Researcher: The target is a terminase gpP N-terminus-related DNA-binding protein from Bacillaceae, possibly just one domain of it.

Target sequence: MTHSRQHEIETLLTAMKTTKDKRMYERYQAIYFYLQGYSKKEITTMIGRSEKTIYNYVNAYEEKGLDGLTMGQSPGAPRKLTPEQEQDL

Starting binder: SFLAEIKGMSDEELFARAEEYIEQVKEESSSGSAFRQGGRYHLSVEQYDRILSVLFERYEAASGDPAEREKIFERLAALNKMMREAFFQ

The predicted pose of the binder on its target:
């Protein structure tokens, strides 16, 4: 189904281009490579995060789309987010 | 077309074109994009994505040649690191 995901790729490129948050850039970038067809192990090497972290990003994305990348806390996140968008950045 | 053009390029040429985009990103962040006058290698992010997509196809096509596959992958990982550093310098 890689062809049907081209719109998602374009969305990820836009998110990467516009974010000012380096952590969010890395999450979007991980999904960008996932949609290109790279394995989670390959993405781990390319991004430099743990396999568990990449697995969590991919699962969150597949479940909730981009909202999955901004909703849940990742290890080391400074604050939890709420629907009311309490953000550092 | 741009896609037809880059599909005719060698892996070395594809990586060189991708690196041109990264240099463009570096220059835009440090001095404003038009300062150099006639951005000689002005690429869009969509063209960059197309180059990466072709490189992924080359990576997949090398599946029967582990040394070549690893070479392409290592270069992609290095390119990705360069892009992150250029964007968040």
């Amino acid at each position: 189904m890689t062809h049907s995901r081209q719109h998602e790729i374009e969305t990820l490129l836009t998110a990467m281009k516009t974010t000012k948050d380096k952590r969010m850039y890395e999450r979007y970038q991980a999904i960008y490579f996932y949609l290109q067809g790279y394995s989670k192990k390959e993405i781990t090497t390319m991004i430099g995060r743990s396999e568990k972290t990449i697995y969590n990003y991919v699962n969150a994305y597949e479940e909730k789309g981009l909202d999955g990348l901004t909703m849940g806390q990742s290890p080391g996140a400074p604050r939890k987010l709420t629907p009311e968008q309490e953000q550092d950045l | 077309s741009f896609l037809a053009e880059i599909k005719g390029m060698s892996d070395e040429e594809l990586f060189a074109r991708a690196e041109e985009y990264i240099e463009q990103v570096k220059e835009e962040s440090s001095s404003g994009s038009a300062f150099r006058q006639g951005g000689r290698y002005h690429l869009s992010v969509e063209q960059y994505d197309r180059i990466l997509s072709v490189l992924f196809e080359r990576y997949e096509a090398a599946s029967g040649d582990p040394a070549e596959r690893e070479k392409i992958f290592e270069r992609l990982a290095a390119l990705n690191k360069m892009m992150r550093e250029a964007f968040f310098q």

How does this design sit?

Modeller: Mainly on its third and fourth helices. In the third, binder D49 and S53 hydrogen-bond to target Q36, while binder F56 and Y59 flank target Y38. In the fourth, binder F73 covers target Y38, E42, T45 and M46, and binder N80 and R84 hydrogen-bond to target Q29 and the M46 backbone. Binder F88, in the tail, lies against target K20, D21, K22 and Y25. Every structure and outcome here is a prediction, with no binding measurements behind it.

Researcher: What does L76I/R84W do to the binder?

Modeller: Predicted affinity decreases sharply, and no reliable pose emerges. Binder L76 originally rests on target Y38. Tryptophan at 84 lacks arginine's flexible reach and multiple donors, so it may lose the bonds to target Q29 and M46, though either replacement could be responsible.

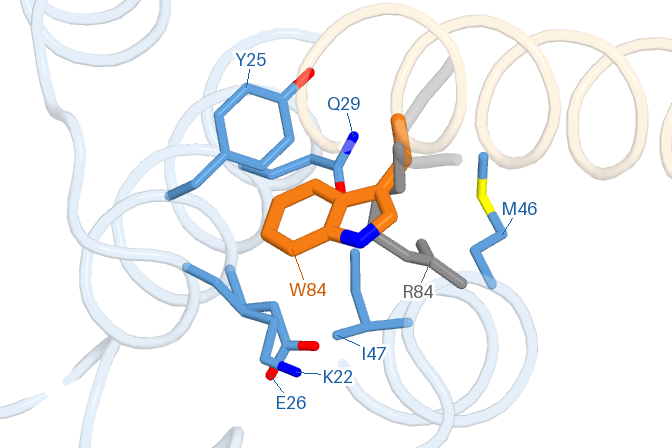
R84W laid onto the earlier pose near target Y25, Q29 and M46, with the old side chain gray, the new one orange and target residues blue. Throughout, dashed lines are the polar contacts of just the one model drawn; some don't hold up in repeat predictions, and the text doesn't count them.

Researcher: Back on the starting design, what about L52I/F88A?

Modeller: That is expected to hurt badly, leaving the binder's placement uncertain. Isoleucine changes the branching where binder L52 meets target Y32. Alanine removes the ring that spans target K20 through K22 and Y25, plausibly the greater loss.

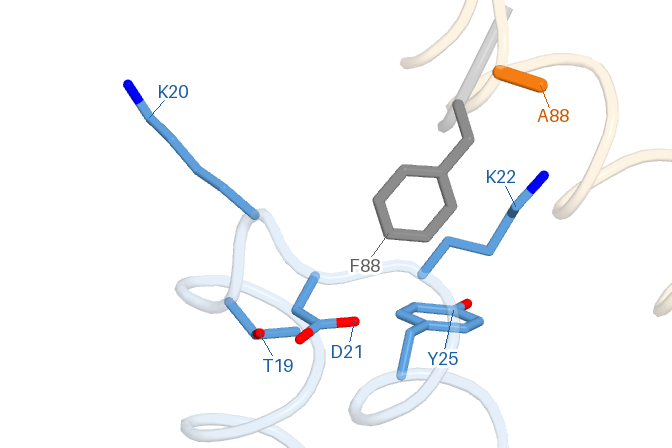
F88A laid onto the earlier pose, with target K20, D21, K22 and Y25.

Researcher: And F56H/F73L?

Modeller: Predicted affinity increases greatly, and this variant becomes the working design. Binder H56 keeps a ring against target Y38 and adds a hydrogen bond to the Q36 backbone, which phenylalanine's side chain cannot make. The smaller L73 gives up target T45 but retains Y38, E42 and M46. Binder L52 also gains target F33, and binder L76 gains M46. A polar ring may suit the exposed backbone there, but the credit belongs to the pair.

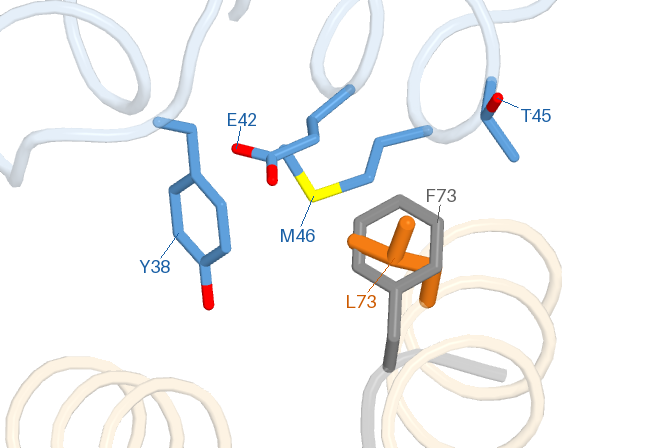
F73L beside target Y38, E42, T45 and M46.

Researcher: How does D49E/F88M compare with that working design?

Modeller: It is expected to hurt considerably. The binder shifts, and its longer E49 hydrogen-bonds to target Y25 and Q29 instead of Y32. Binder M88 finds no lasting contact where the ring used to sit. Binder L52 leaves target Y32, L76 leaves target Y38, and R69 loses its salt bridge to target E42. The new bonds apparently do not repay those losses.

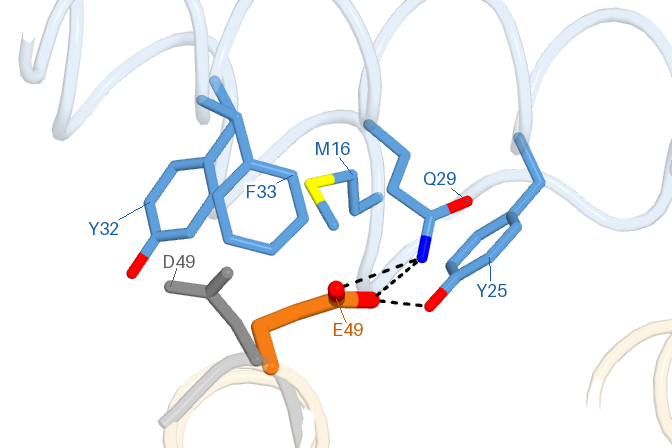
D49E with the old binder laid onto the new pose, near target M16, Y25, Q29 and Y32.

Researcher: Suppose tyrosine goes in at two places, L76Y/F88Y?

Modeller: Predicted affinity decreases steeply, with no dependable pose. Binder L76 sits against target Y38 and M46, where a large ring might not fit. At 88 the replacement only adds a hydroxyl, but that group could need room and a polar partner. The two effects cannot be separated.

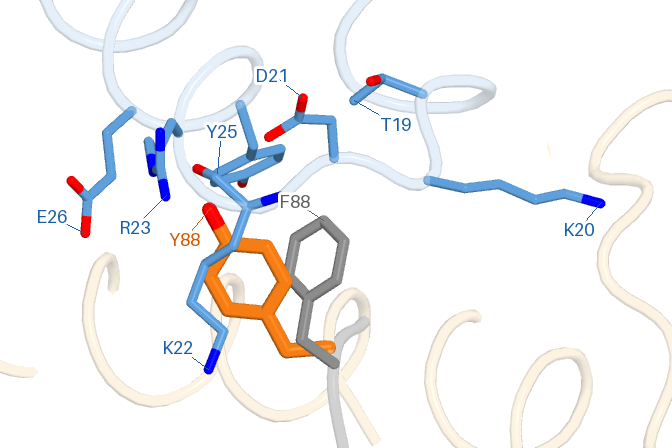
F88Y laid onto the earlier pose, among target K20, D21, K22 and Y25.

Researcher: What happens with D49G/F88M?

Modeller: This pair is also expected to hurt a great deal, and its pose is unresolved. Glycine removes the side chain that touches target L13 and bonds to Y32, and it tends to loosen helices. Methionine at binder 88 is hydrophobic but offers no flat face to target Y25.

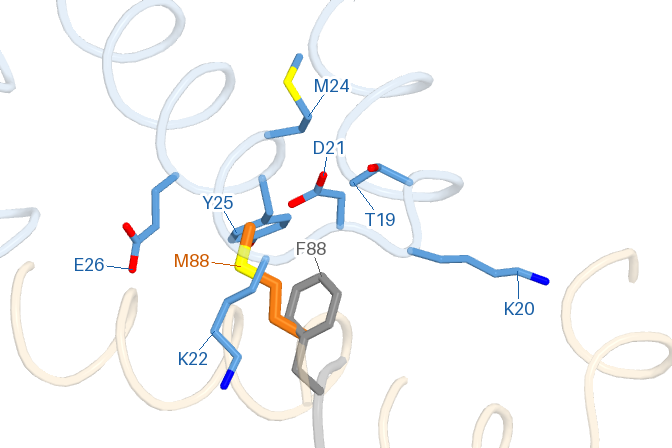
F88M laid onto the earlier pose, near target K20, D21, K22 and Y25.

Researcher: What about L52F/N80H?

Modeller: There is a large decrease in predicted affinity, and no trustworthy complex to inspect. Both replacements add bulk near target F33: binder L52 lies against Y32 and F33, while binder N80 touches F33 and bonds to Q29 and the M46 backbone. Crowding is possible, but unconfirmed.

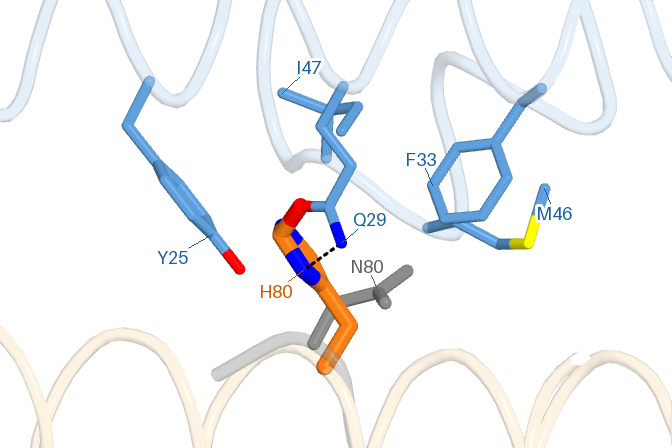
N80H with target Q29, F33, M46 and I47.

Researcher: And N80H with a different partner, V25I/N80H?

Modeller: Predicted affinity decreases, though less drastically. Binder position 25, in the second helix, makes no lasting target contact with either side chain. Binder H80 keeps the bond to target Q29 and touches I47, but loses F33 and the M46 backbone bond. Binder S53 and R84 also lose their bonds to target Q36 and Q29, respectively. That thinner polar network may explain the result.

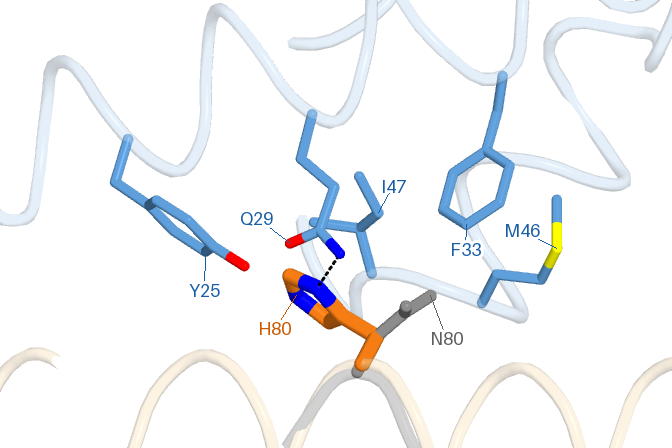
N80H near target Y25, Q29, F33 and I47.

Researcher: What does Y48A/Y59W give?

Modeller: It is expected to help, so the working design takes both replacements. Binder position 48 stays off the interface before and after. W59 retains target Y38 but gives up tyrosine's contact and hydrogen bond with E42. The pose shifts: binder H56 now bonds to target Y38 and L73 reaches target T45, while binder D49 lets go of target L13 and its bond to Y32. The broader ring may favor a better seating around Y38, although Y48A could contribute indirectly.

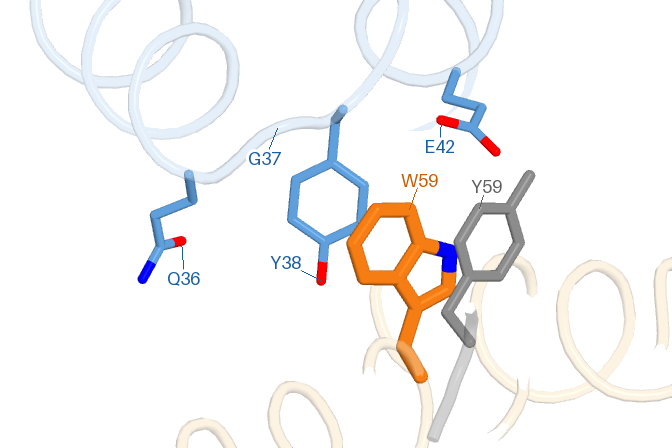
Y59W beside target Q36, G37, Y38 and E42.

Researcher: From there, how does H56T/W59L fare?

Modeller: Predicted affinity decreases heavily, and the binder has no convincing placement. Both rings that meet target Y38 here are gone. Threonine can hydrogen-bond, but may be too short to stand in for histidine, and leucine offers much less surface than tryptophan.

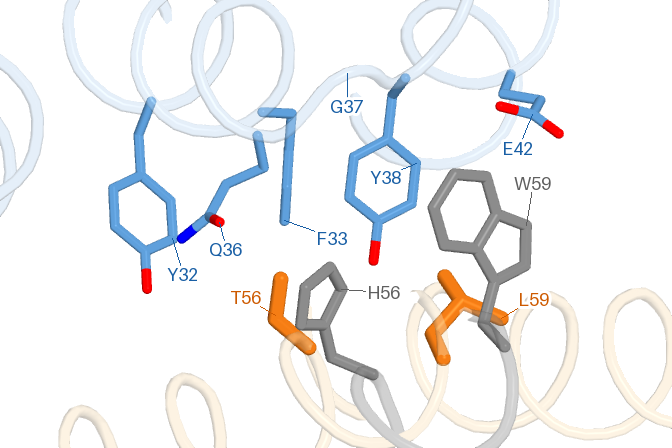
H56T and W59L with target Q36, G37, Y38 and E42.

Researcher: What if both stay aromatic, as in H56F/W59F?

Modeller: That is still expected to hurt severely. Both phenylalanines touch target Y38, and F56 also reaches F33 and M46, but its contact with Q36 and hydrogen bond to Y38 disappear. Binder L73 loses Y38 too, and binder R84 trades its bond to target Q29 for a salt bridge with E26. Even with binder R69 pairing with target E42, aromatic contact alone seems insufficient.

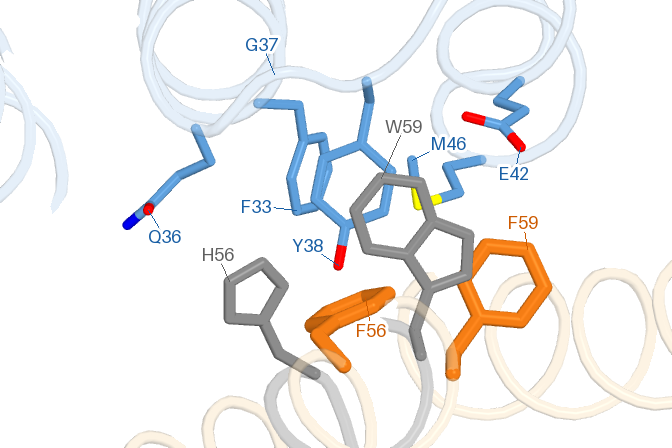
H56F and W59F near target F33, Q36, Y38 and M46.

Researcher: And G39L/N80H?

Modeller: Predicted affinity increases, and both replacements join the working design. Binder H80 preserves asparagine's bond to target Q29 and adds contact with F33. Binder G39 only grazes target K17 and T18, and L39 has no persistent contact, though leucine might steady the third helix. Since N80H also appears in two variants with lower predicted affinity, its value may depend on its partner or on the shifted pose.

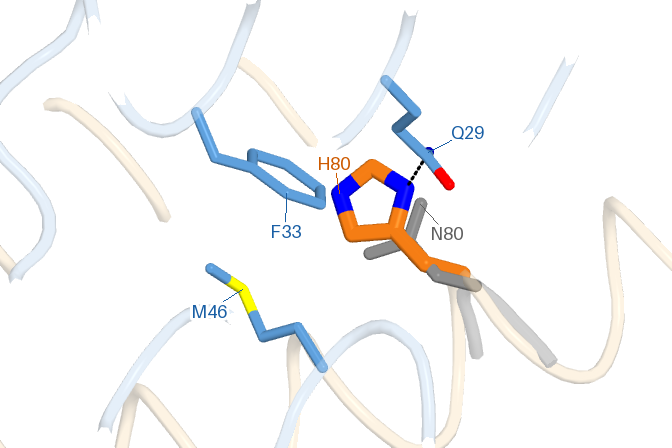
N80H beside target Q29, F33 and M46.

Researcher: What follows from A77I/F88M?

Modeller: A large decrease in predicted affinity. Binder I77 touches the same target T45 and M46 as alanine, and M88 retains target K20, K22 and Y25 while losing D21. However, the binder shifts, its H80 loses target Q29, its L73 loses T45, and its R36 comes near the like-charged target K20. Extra bulk at 77 could be displacing the helix, or methionine may hold the tail less well.

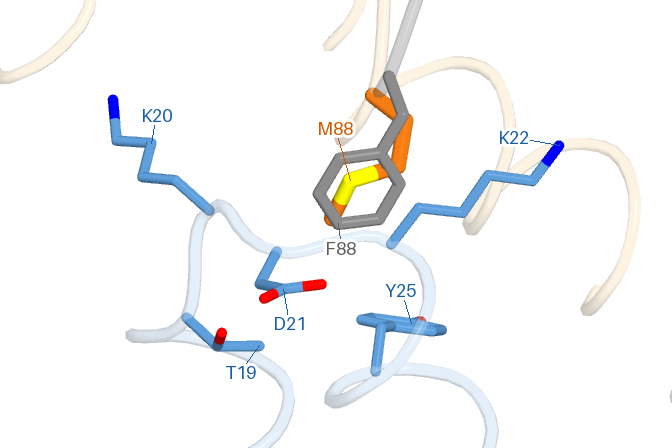
F88M with target K20, D21, K22 and Y25.

Researcher: How about restoring the original pair with H56F/W59Y?

Modeller: The reversal is expected to hurt substantially. Binder Y59 recovers its hydrogen bond to target E42, and binder R69 its salt bridge. But Y59 lacks tryptophan's contact with target G37, and F56 merely touches Y38, without the hydrogen bond or the Q36 contact. This suggests that fitting the loop around Y38 matters more than engaging E42.

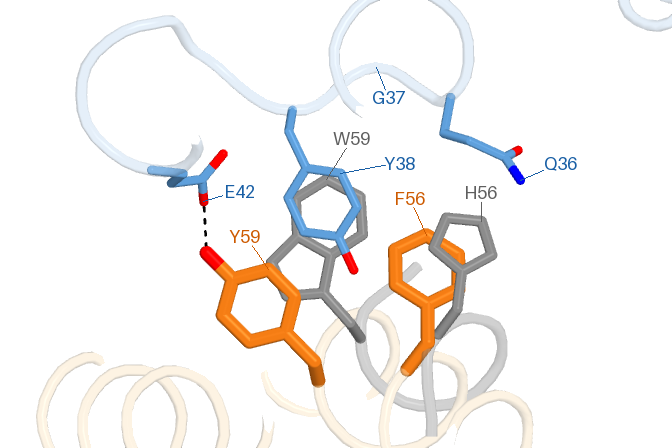
W59Y and H56F beside target Q36, G37, Y38 and E42.

Researcher: And H56F/W59F on the current working design, with L39 and H80 present?

Modeller: Again predicted affinity decreases sharply, this time without a credible pose. The pair removes the binder's hydrogen-bonding group at 56 and shrinks the ring that covers target G37 and Y38. L39 and H80 do not appear to compensate.

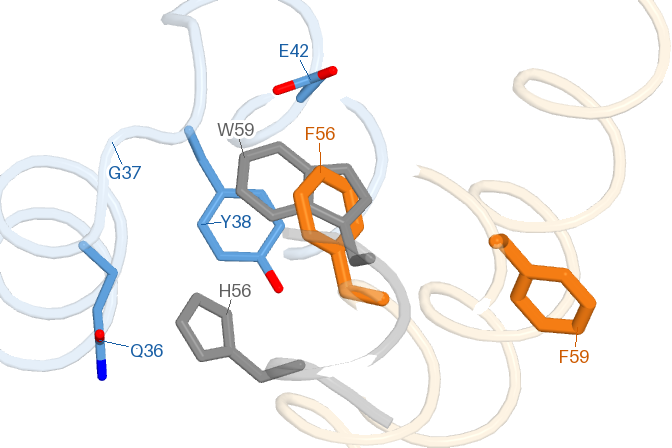
H56F and W59F with target Q36, G37, Y38 and E42.

Researcher: What does L73G/R84Y do?

Modeller: It is expected to hurt markedly. Binder G73 just brushes target M46, vacating the patch that leucine covers across Y38, E42, T45 and M46. Binder Y84 stays on target Y25, adds K22 and bonds to E26, but loses arginine's bonds to Q29 and the M46 backbone. In the shifted pose, binder H80 also loses Q29. A new salt bridge from binder D49 to target K17 seems a poor exchange.

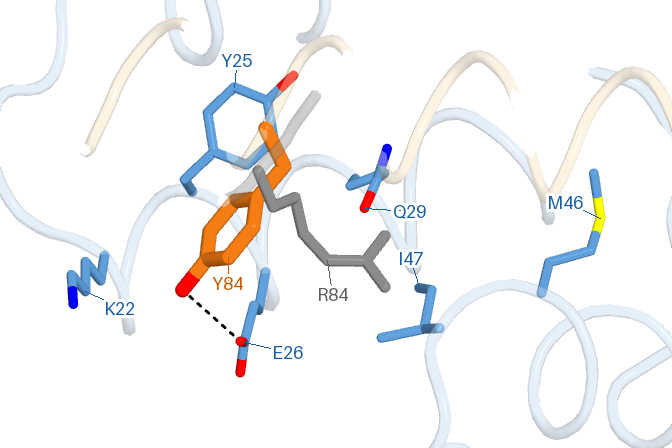
R84Y near target K22, Y25, E26, Q29 and M46.

Researcher: And L73F/F87L?

Modeller: Predicted affinity is essentially unchanged, so the working design stays. Binder F73 covers the same target residues as leucine, and L87 still rests on target Y25, although binder A77 loses T45. Both positions seem to accept either hydrophobic side chain, unless opposing effects cancel. That hints that H56 matters more than L73 in the earlier gain.

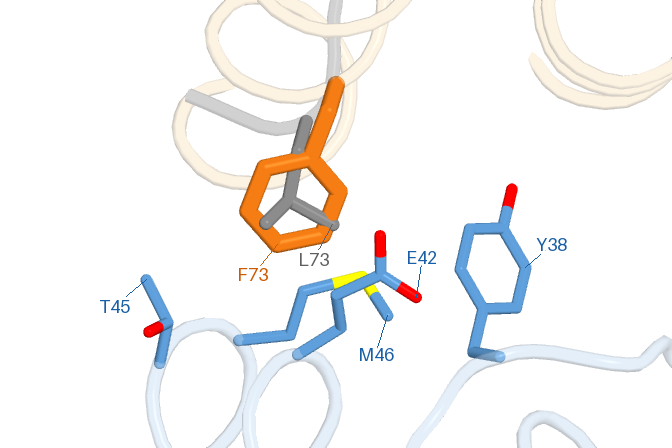
L73F against target Y38, E42, T45 and M46.

Researcher: Which design comes out best overall?

Modeller: The one carrying G39L/Y48A/F56H/Y59W/F73L/N80H. Its predicted affinity is far above that of the starting design, and its interface is modelled with confidence.

Final binder: SFLAEIKGMSDEELFARAEEYIEQVKEESSSGSAFRQGLRYHLSVEQADRILSVLHERWEAASGDPAEREKILERLAALHKMMREAFFQ

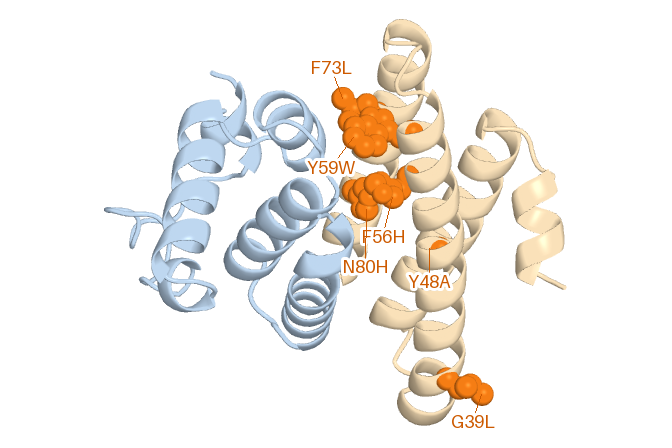
The whole final complex, with the target pale blue, the binder pale orange and the side chains that differ from the start as orange spheres.

Researcher: So what does this target want from a binder?

Modeller: The predictions favor a close fit around target Y38: a hydrogen-bonding ring such as histidine at binder 56, a broad tryptophan at 59, and leucine at 76. The neighboring patch around target T45 and M46 suits leucine or phenylalanine at binder 73 and a small alanine at 77. Target Q29 suits polar partners, with histidine at binder 80 also touching F33, and arginine at 84 also reaching the M46 backbone. Around target Y25, the predictions favor a hydrophobic residue at binder 87 and phenylalanine at 88.

They disfavor replacing H56 and W59 together, stripping the side chain from 73, putting large aromatics at 84, or replacing F88. Extra salt bridges do not rescue variants that give up these contacts. Because every variant pairs two replacements, each single-position preference remains an inference.